Biochemist: An arginine sits on one of this target's helices, with a second arginine beside it and a largely hydrophobic stretch nearby. The protein is a bacterial STAS domain-containing protein, and the binder is a nanobody.

Target: MGPVESNTEMSIEVRNGNLHVRLQGAFGIDTAMILTSHISRRYREGSNVFIHTSGVTTVSPQSREMFQTMLGVYNLPVKHIYLMGEKGFKICHDGGRVIVRNTSGSRKKCGNSCKNCR

Starting nanobody: QVQLQESGGGLVQAGGSLRLSCTTSGLTSSIELLSWFRQAPGEEREFVGAIKTGDGRLDYADSVKGRFTISRDNAKNTFYLQMNSLKTEDTAVYYCAALVLIDLRTLRFPVYWGQGTQVTVSS

Backbone model:
Amino acid sequence: MGPVESNTEMSIEVRNGNLHVRLQGAFGIDTAMILTSHISRRYREGSNVFIHTSGVTTVSPQSREMFQTMLGVYNLPVKHIYLMGEKGFKICHDGGRVIVRNTSGSRKKCGNSCKNCR
Amino acid sequence: QVQLQESGGGLVQAGGSLRLSCTTSGLTSSIELLSWFRQAPGEEREFVGAIKTGDGRLDYADSVKGRFTISRDNAKNTFYLQMNSLKTEDTAVYYCAALVLIDLRTLRFPVYWGQGTQVTVSS
């Protein structure tokens, strides 16, 4: 095992009233807890959250389940939380959506299923 | 900084009960969430349950709902996992964890982990 970097780096900003979170590194259990805490503290009712996954290197199944759990713990609005990029399919929660761009740069929206969106 | 120490683990027969304690010290007033996790040999850590310190709301993994209860004694800086109707599948090292808000401006929410306490449920 290489050096222990237990925390995923996050950058967070508000753009046009919506919360944007950019993730870098491994998506671990700590990441799921920290990410949802940031959203909980910063979320304003009626806005959207965009979680940008291009910098994510790995996602474990337990971390995905932890993300789903923590959305419930904080009672977060799952339908307003979007996963941006292909790695979003590995993180996506029930009721969530993954938005990816194809090779032409066009957006490709998924329904309410994180499965089979491609 | 937050330090966490679990206690109360041991050997118990299936159907029995145990109460685990997690004593917190340091910047305990900054704790946002107190959680229990467990890890069986050869598996990754899994969530057991949590209490939000601000409002006392509780959440539990489906596998333990109705059998495990989290409570807190703020005067003792201790939170508990009461485990009832134990099954052999509950055998694991149990960890407490604290999600701490250090500063809203710096967006620092570190997670601190205890050392773990062994729970063994025999048939």

How do they meet?

Structural biologist: All the structures and binding effects here are computed, and none is measured. Numbering each chain sequentially, that arginine is the target's R41, which forms a salt bridge with the nanobody's E32 in CDR1. CDR3 covers the target's I34, S37, H38, R41 and R42. Framework and CDR2 residues meet the target's M66, T69 and V73.

Biochemist: Each round changes the parent sequence, the best nanobody so far. What does L33V/L107D/F109W do?

Structural biologist: It is predicted to diminish binding sharply. In CDR1, V33 still touches the target's M70. In CDR3, D107 gains a salt bridge to R42 but gives up leucine's contact with I12, and W109 loses I34 and H38. The new charge pair may not repay the lost packing.

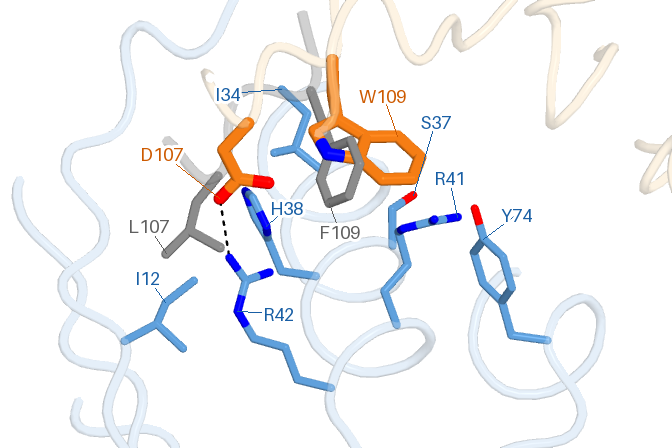
F109W and L107D near the target's I34, H38 and R42, with old side chains gray, new ones orange and target residues blue. Throughout, dashed lines are the polar contacts of just the one model drawn; the text counts only contacts that most of the models share.

Biochemist: And L101M/L107G, both in CDR3?

Structural biologist: Affinity is expected to stay about the same. M101 rests against the target's R41, which leucine only grazed, while G107 sheds nearly all its contacts. Either the effects cancel or L107 contributes little.

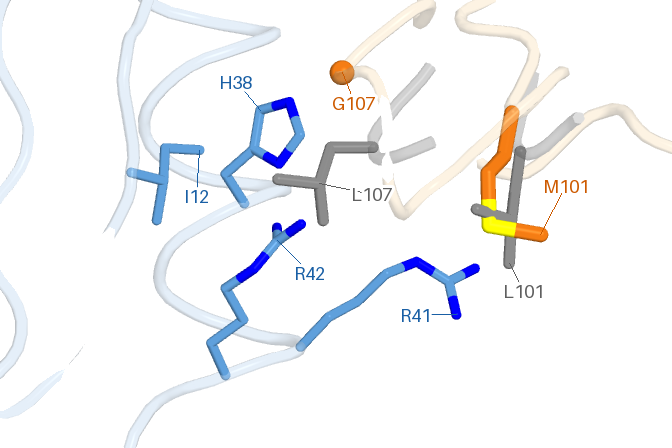
L107G and L101M with the target's I12, H38, R41 and R42.

Biochemist: What about L99Y/L107K/F109I, again in CDR3?

Structural biologist: That is expected to reduce affinity greatly. The original side chains cover the target's helix from M33 to R42, but the variant has no reliable predicted placement, so contacts cannot explain the loss.

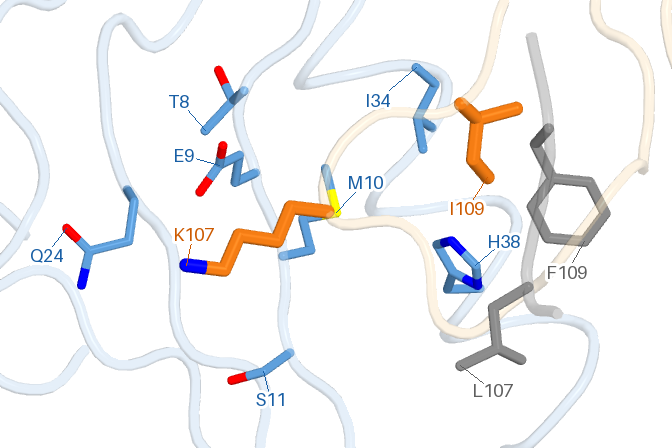
F109I and L107K, overlaid on the earlier design's pose, with the target's M10, I34 and H38.

Biochemist: How does L101I/P110A fare?

Structural biologist: The pair is predicted to boost binding and becomes the parent sequence. I101 leans more fully on the target's R41, and A110 reaches E5, where proline had no stable partner. The nanobody's E32 and W113 also gain contacts with Y74 and I29, respectively. CDR3 may settle more snugly, though neither change can take sole credit.

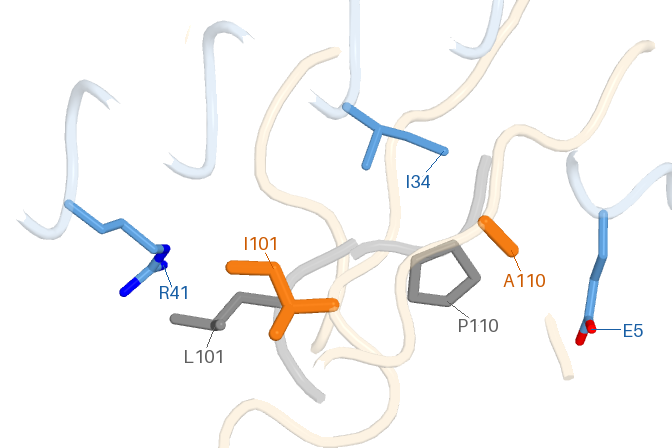
P110A and L101I beside the target's E5, I34 and R41.

Biochemist: On that parent, what comes of R57K/F109W?

Structural biologist: Predicted binding hardly moves. In CDR2, K57 loses arginine's hydrogen bond to the target's G72 backbone. W109 keeps phenylalanine's partners and adds a hydrogen bond to S37, so a larger ring apparently can fit.

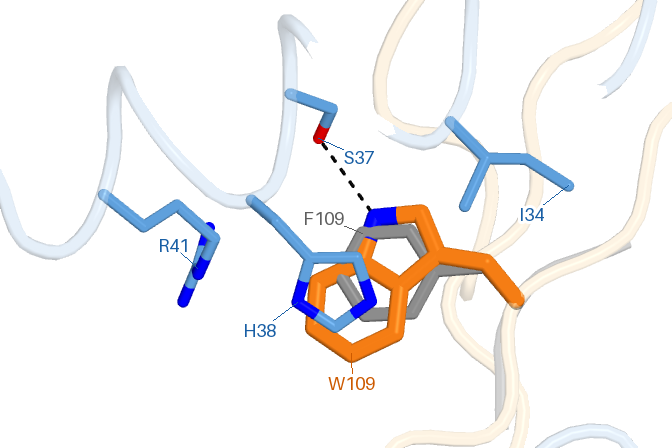
F109W against the target's I34, S37, H38 and R41.

Biochemist: Next is R57Y/D59G/I101T.

Structural biologist: Expected affinity falls steeply. Y57 trades the G72 hydrogen bond for contact with the target's V73, but G59, also in CDR2, almost lets go of V73, and T101 only skims R41. The nanobody's L99 and V111 lose I34 too, suggesting a generally looser fit.

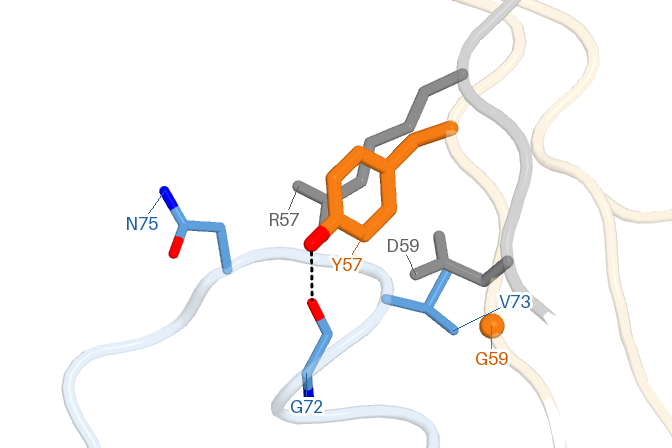
R57Y and D59G near the target's G72, V73 and N75.

Biochemist: What happens with E32F/R108H/F109R?

Structural biologist: Together they are predicted to diminish binding severely. F32 cannot keep glutamate's salt bridge to the target's R41 or its hydrogen bonds to S37 and Y74. In CDR3, H108 loses a salt bridge to E5. R109 hydrogen-bonds to S37 but brings positive charge close to R41 and R42. The charges probably match much less well.

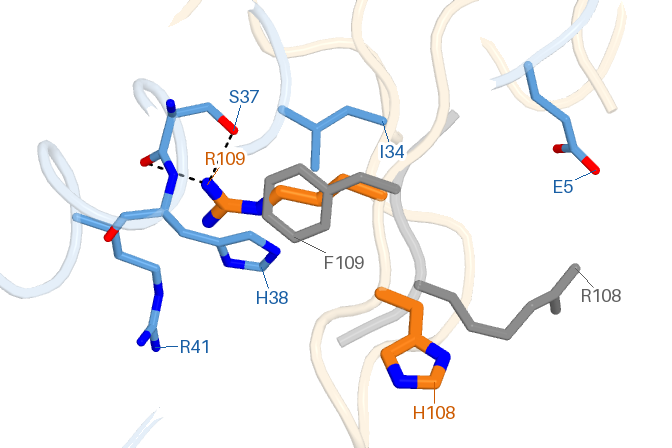
F109R and R108H with the target's E5, S37 and R41.

Biochemist: And G56D/I101L?

Structural biologist: Affinity is expected to be essentially unchanged. Neither glycine nor aspartate at CDR2 position 56 engages the target steadily. L101 eases away from R41, and the nanobody's E32 loses S37 and Y74, so those contacts seem dispensable.

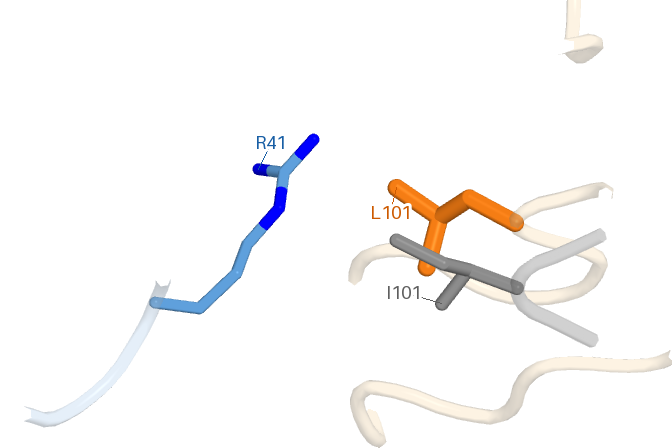
I101L beside the target's R41.

Biochemist: What does D59Y/I101L/L104P give?

Structural biologist: This combination is expected to enhance affinity and is carried forward as the parent sequence. Y59 keeps aspartate's contact with the target's V73 and adds a hydrogen bond to its backbone. L101 and P104, in CDR3, largely withdraw from R41, while the framework's E44 gains hydrogen bonds to S60 and the Q62 backbone. Since I101L made little difference last round, tyrosine is a plausible contributor, but it is not separated from proline.

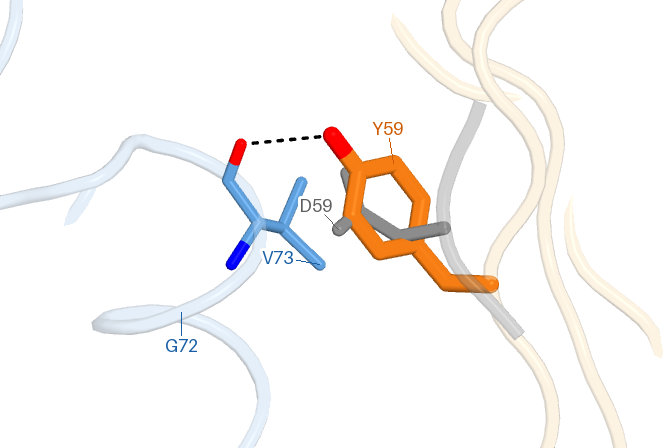
D59Y next to the target's G72 and V73.

Biochemist: From there, what about Y59H/L99K?

Structural biologist: It is predicted to diminish binding. H59 stays against the target's V73, but its hydrogen bond moves to the G72 backbone. K99 keeps leucine's contact with M33 and adds hydrogen bonds to S37 and Y74. Those may not cover the cost of stripping water from a charged group.

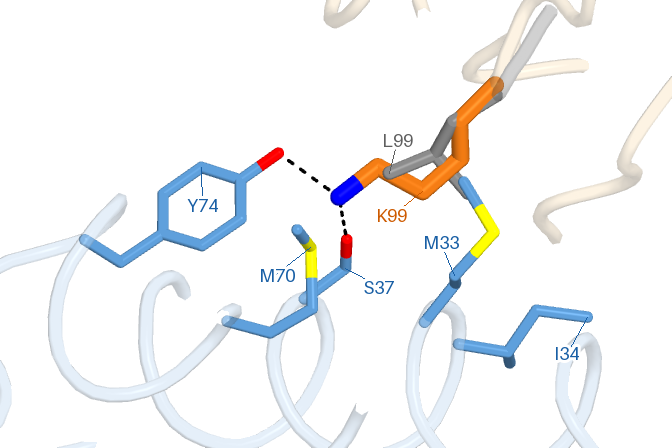
L99K among the target's M33, S37 and Y74.

Biochemist: And Y59W/L99Q, at the same positions?

Structural biologist: Expected affinity is again below the parent's. W59 lies against the target's G72 and V73 without tyrosine's hydrogen bond. Q99 bonds to S37 and Y74 as lysine did, but is uncharged, so charge cannot explain both rounds. Position 99 may prefer a nonpolar side chain, or losing Y59 may account for both.

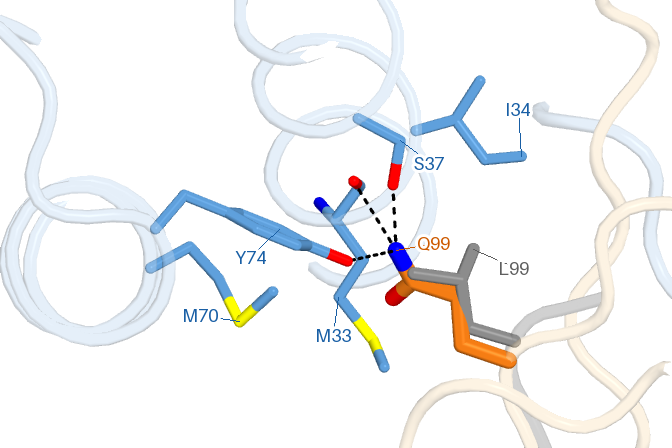
L99Q among the target's M33, S37 and Y74.

Biochemist: How about F109H/A110L/Y112W in CDR3?

Structural biologist: A large drop in binding is predicted. H109 swaps phenylalanine's packing against the target's S37 and H38 for hydrogen bonds. L110 and W112 press more closely than their predecessors on the target's N-terminal loop, at E5 and at G2 and P3. Contacts with a possibly mobile tail may be poor compensation.

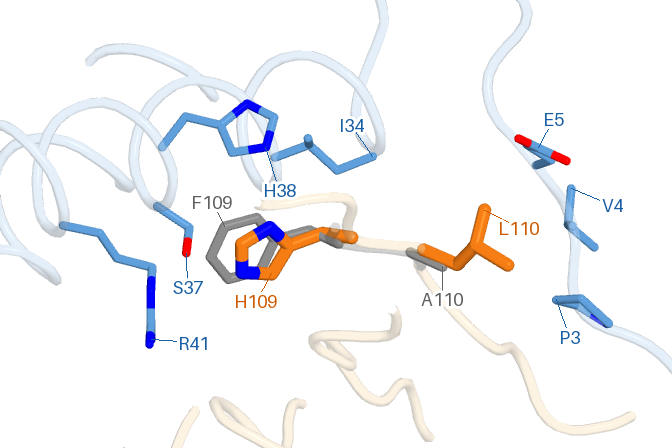
F109H and A110L near the target's E5, I34, S37 and H38.

Biochemist: What is the effect of E32D/Y59D/F109W?

Structural biologist: It is expected to reduce affinity. D32 preserves the salt bridge to the target's R41, and W109 adds R41 to phenylalanine's contacts, but D59 loses the hydrogen bond to V73. Since W109 was tolerated alongside R57K, losing tyrosine is a reasonable suspect.

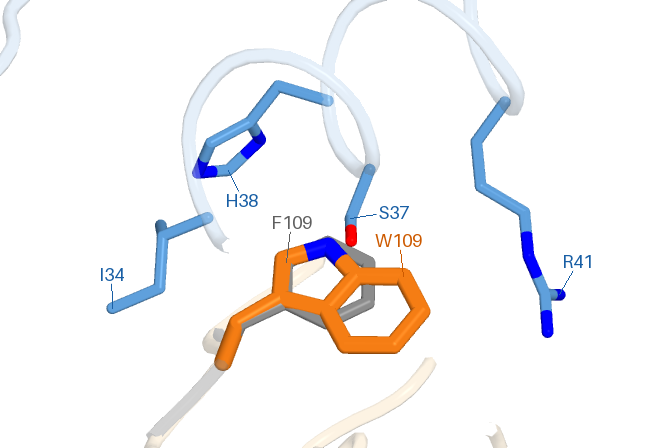
F109W with the target's I34, S37, H38 and R41.

Biochemist: And E32D/Y59D/F109D?

Structural biologist: This too is predicted to diminish binding relative to the parent. D109 gives up the target's H38, hydrogen-bonds to S37 and takes over the R41 salt bridge, while D32 turns to S37 and Y74. D59 again lacks the V73 hydrogen bond. The two changes shared with the previous round could explain the loss, so D109's own effect is unclear.

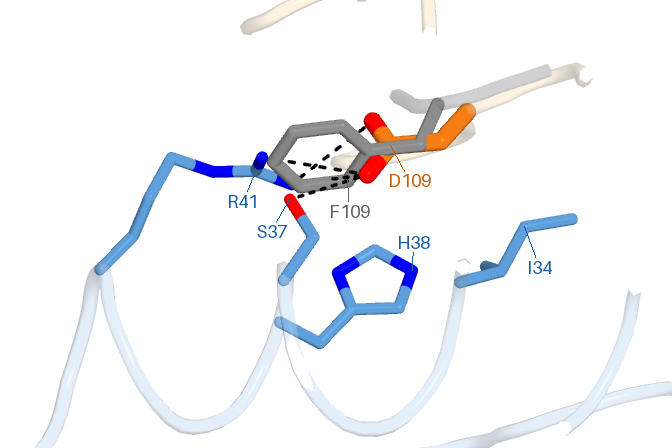
F109D with the target's I34, S37, H38 and R41.

Biochemist: What about T106S/L107K/F109Y in CDR3?

Structural biologist: Affinity is expected to decline. S106, like threonine, only brushes the target's R42, and Y109 keeps phenylalanine's contacts while adding a hydrogen bond to R41. K107 lies along R41 and R42 as leucine did, but is positively charged, so repulsion is a likely cause.

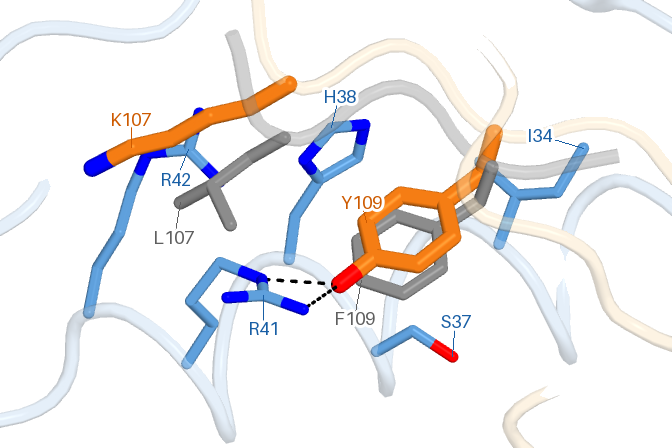
F109Y and L107K beside the target's H38, R41 and R42.

Biochemist: And Y59H/L107R?

Structural biologist: The prediction is diminished binding. H59 touches the target's G72 and V73 without a hydrogen bond. R107 loses R41 and sets like charge beside R42, and the nanobody's E44 loses its hydrogen bonds. Either change could be responsible.

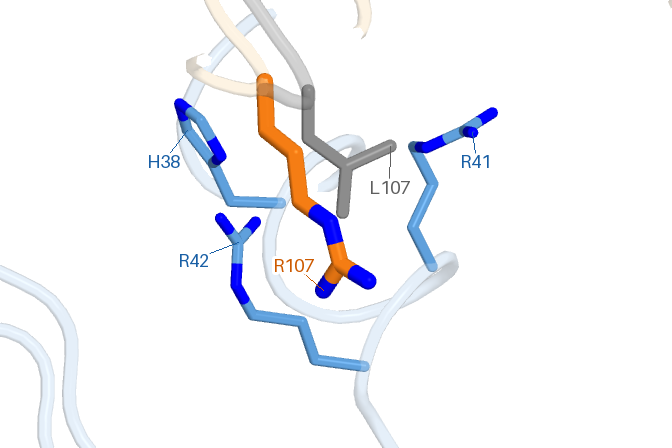
L107R near the target's H38, R41 and R42.

Biochemist: Which design comes out best overall?

Structural biologist: The one carrying D59Y/L104P/P110A, with position 101 back at leucine. Its interface is confidently modelled, and it is predicted to bind far better than the starting nanobody.

Final nanobody: QVQLQESGGGLVQAGGSLRLSCTTSGLTSSIELLSWFRQAPGEEREFVGAIKTGDGRLYYADSVKGRFTISRDNAKNTFYLQMNSLKTEDTAVYYCAALVLIDPRTLRFAVYWGQGTQVTVSS

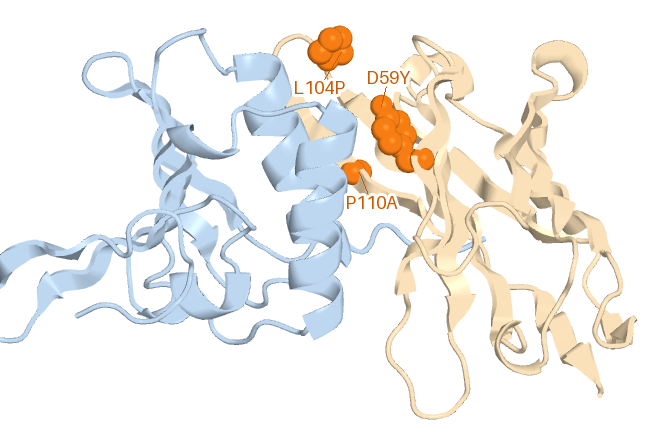
The whole final complex, with the target pale blue, the nanobody pale orange and side chains that differ from the start as orange spheres.

Biochemist: So what does this target want from a binder?

Structural biologist: The predictions favor nonpolar coverage of its helices with a few well-placed polar groups, though changes made together leave individual preferences tentative. On the nanobody, that means an acid at 32 facing R41, tyrosine at 59 bonding to the V73 backbone, leucine at 99 against M33, and a large aromatic ring at 109 over I34, S37 and H38. P104 and A110 accompany the gains with little direct contact, and position 101 tolerates several hydrophobic side chains.

The nanobody's F37, F47, V111 and W113 cover the target's I29, M33, I34, M66 and T69, while E44 bonds to S60 and Q62. These positions are never varied, so their importance is inferred from contacts alone.

The predictions favor keeping 107 uncharged and avoiding positive charge near the target's R41 and R42. They also argue against replacing nonpolar side chains at 99 or 109 with polar ones just to add hydrogen bonds.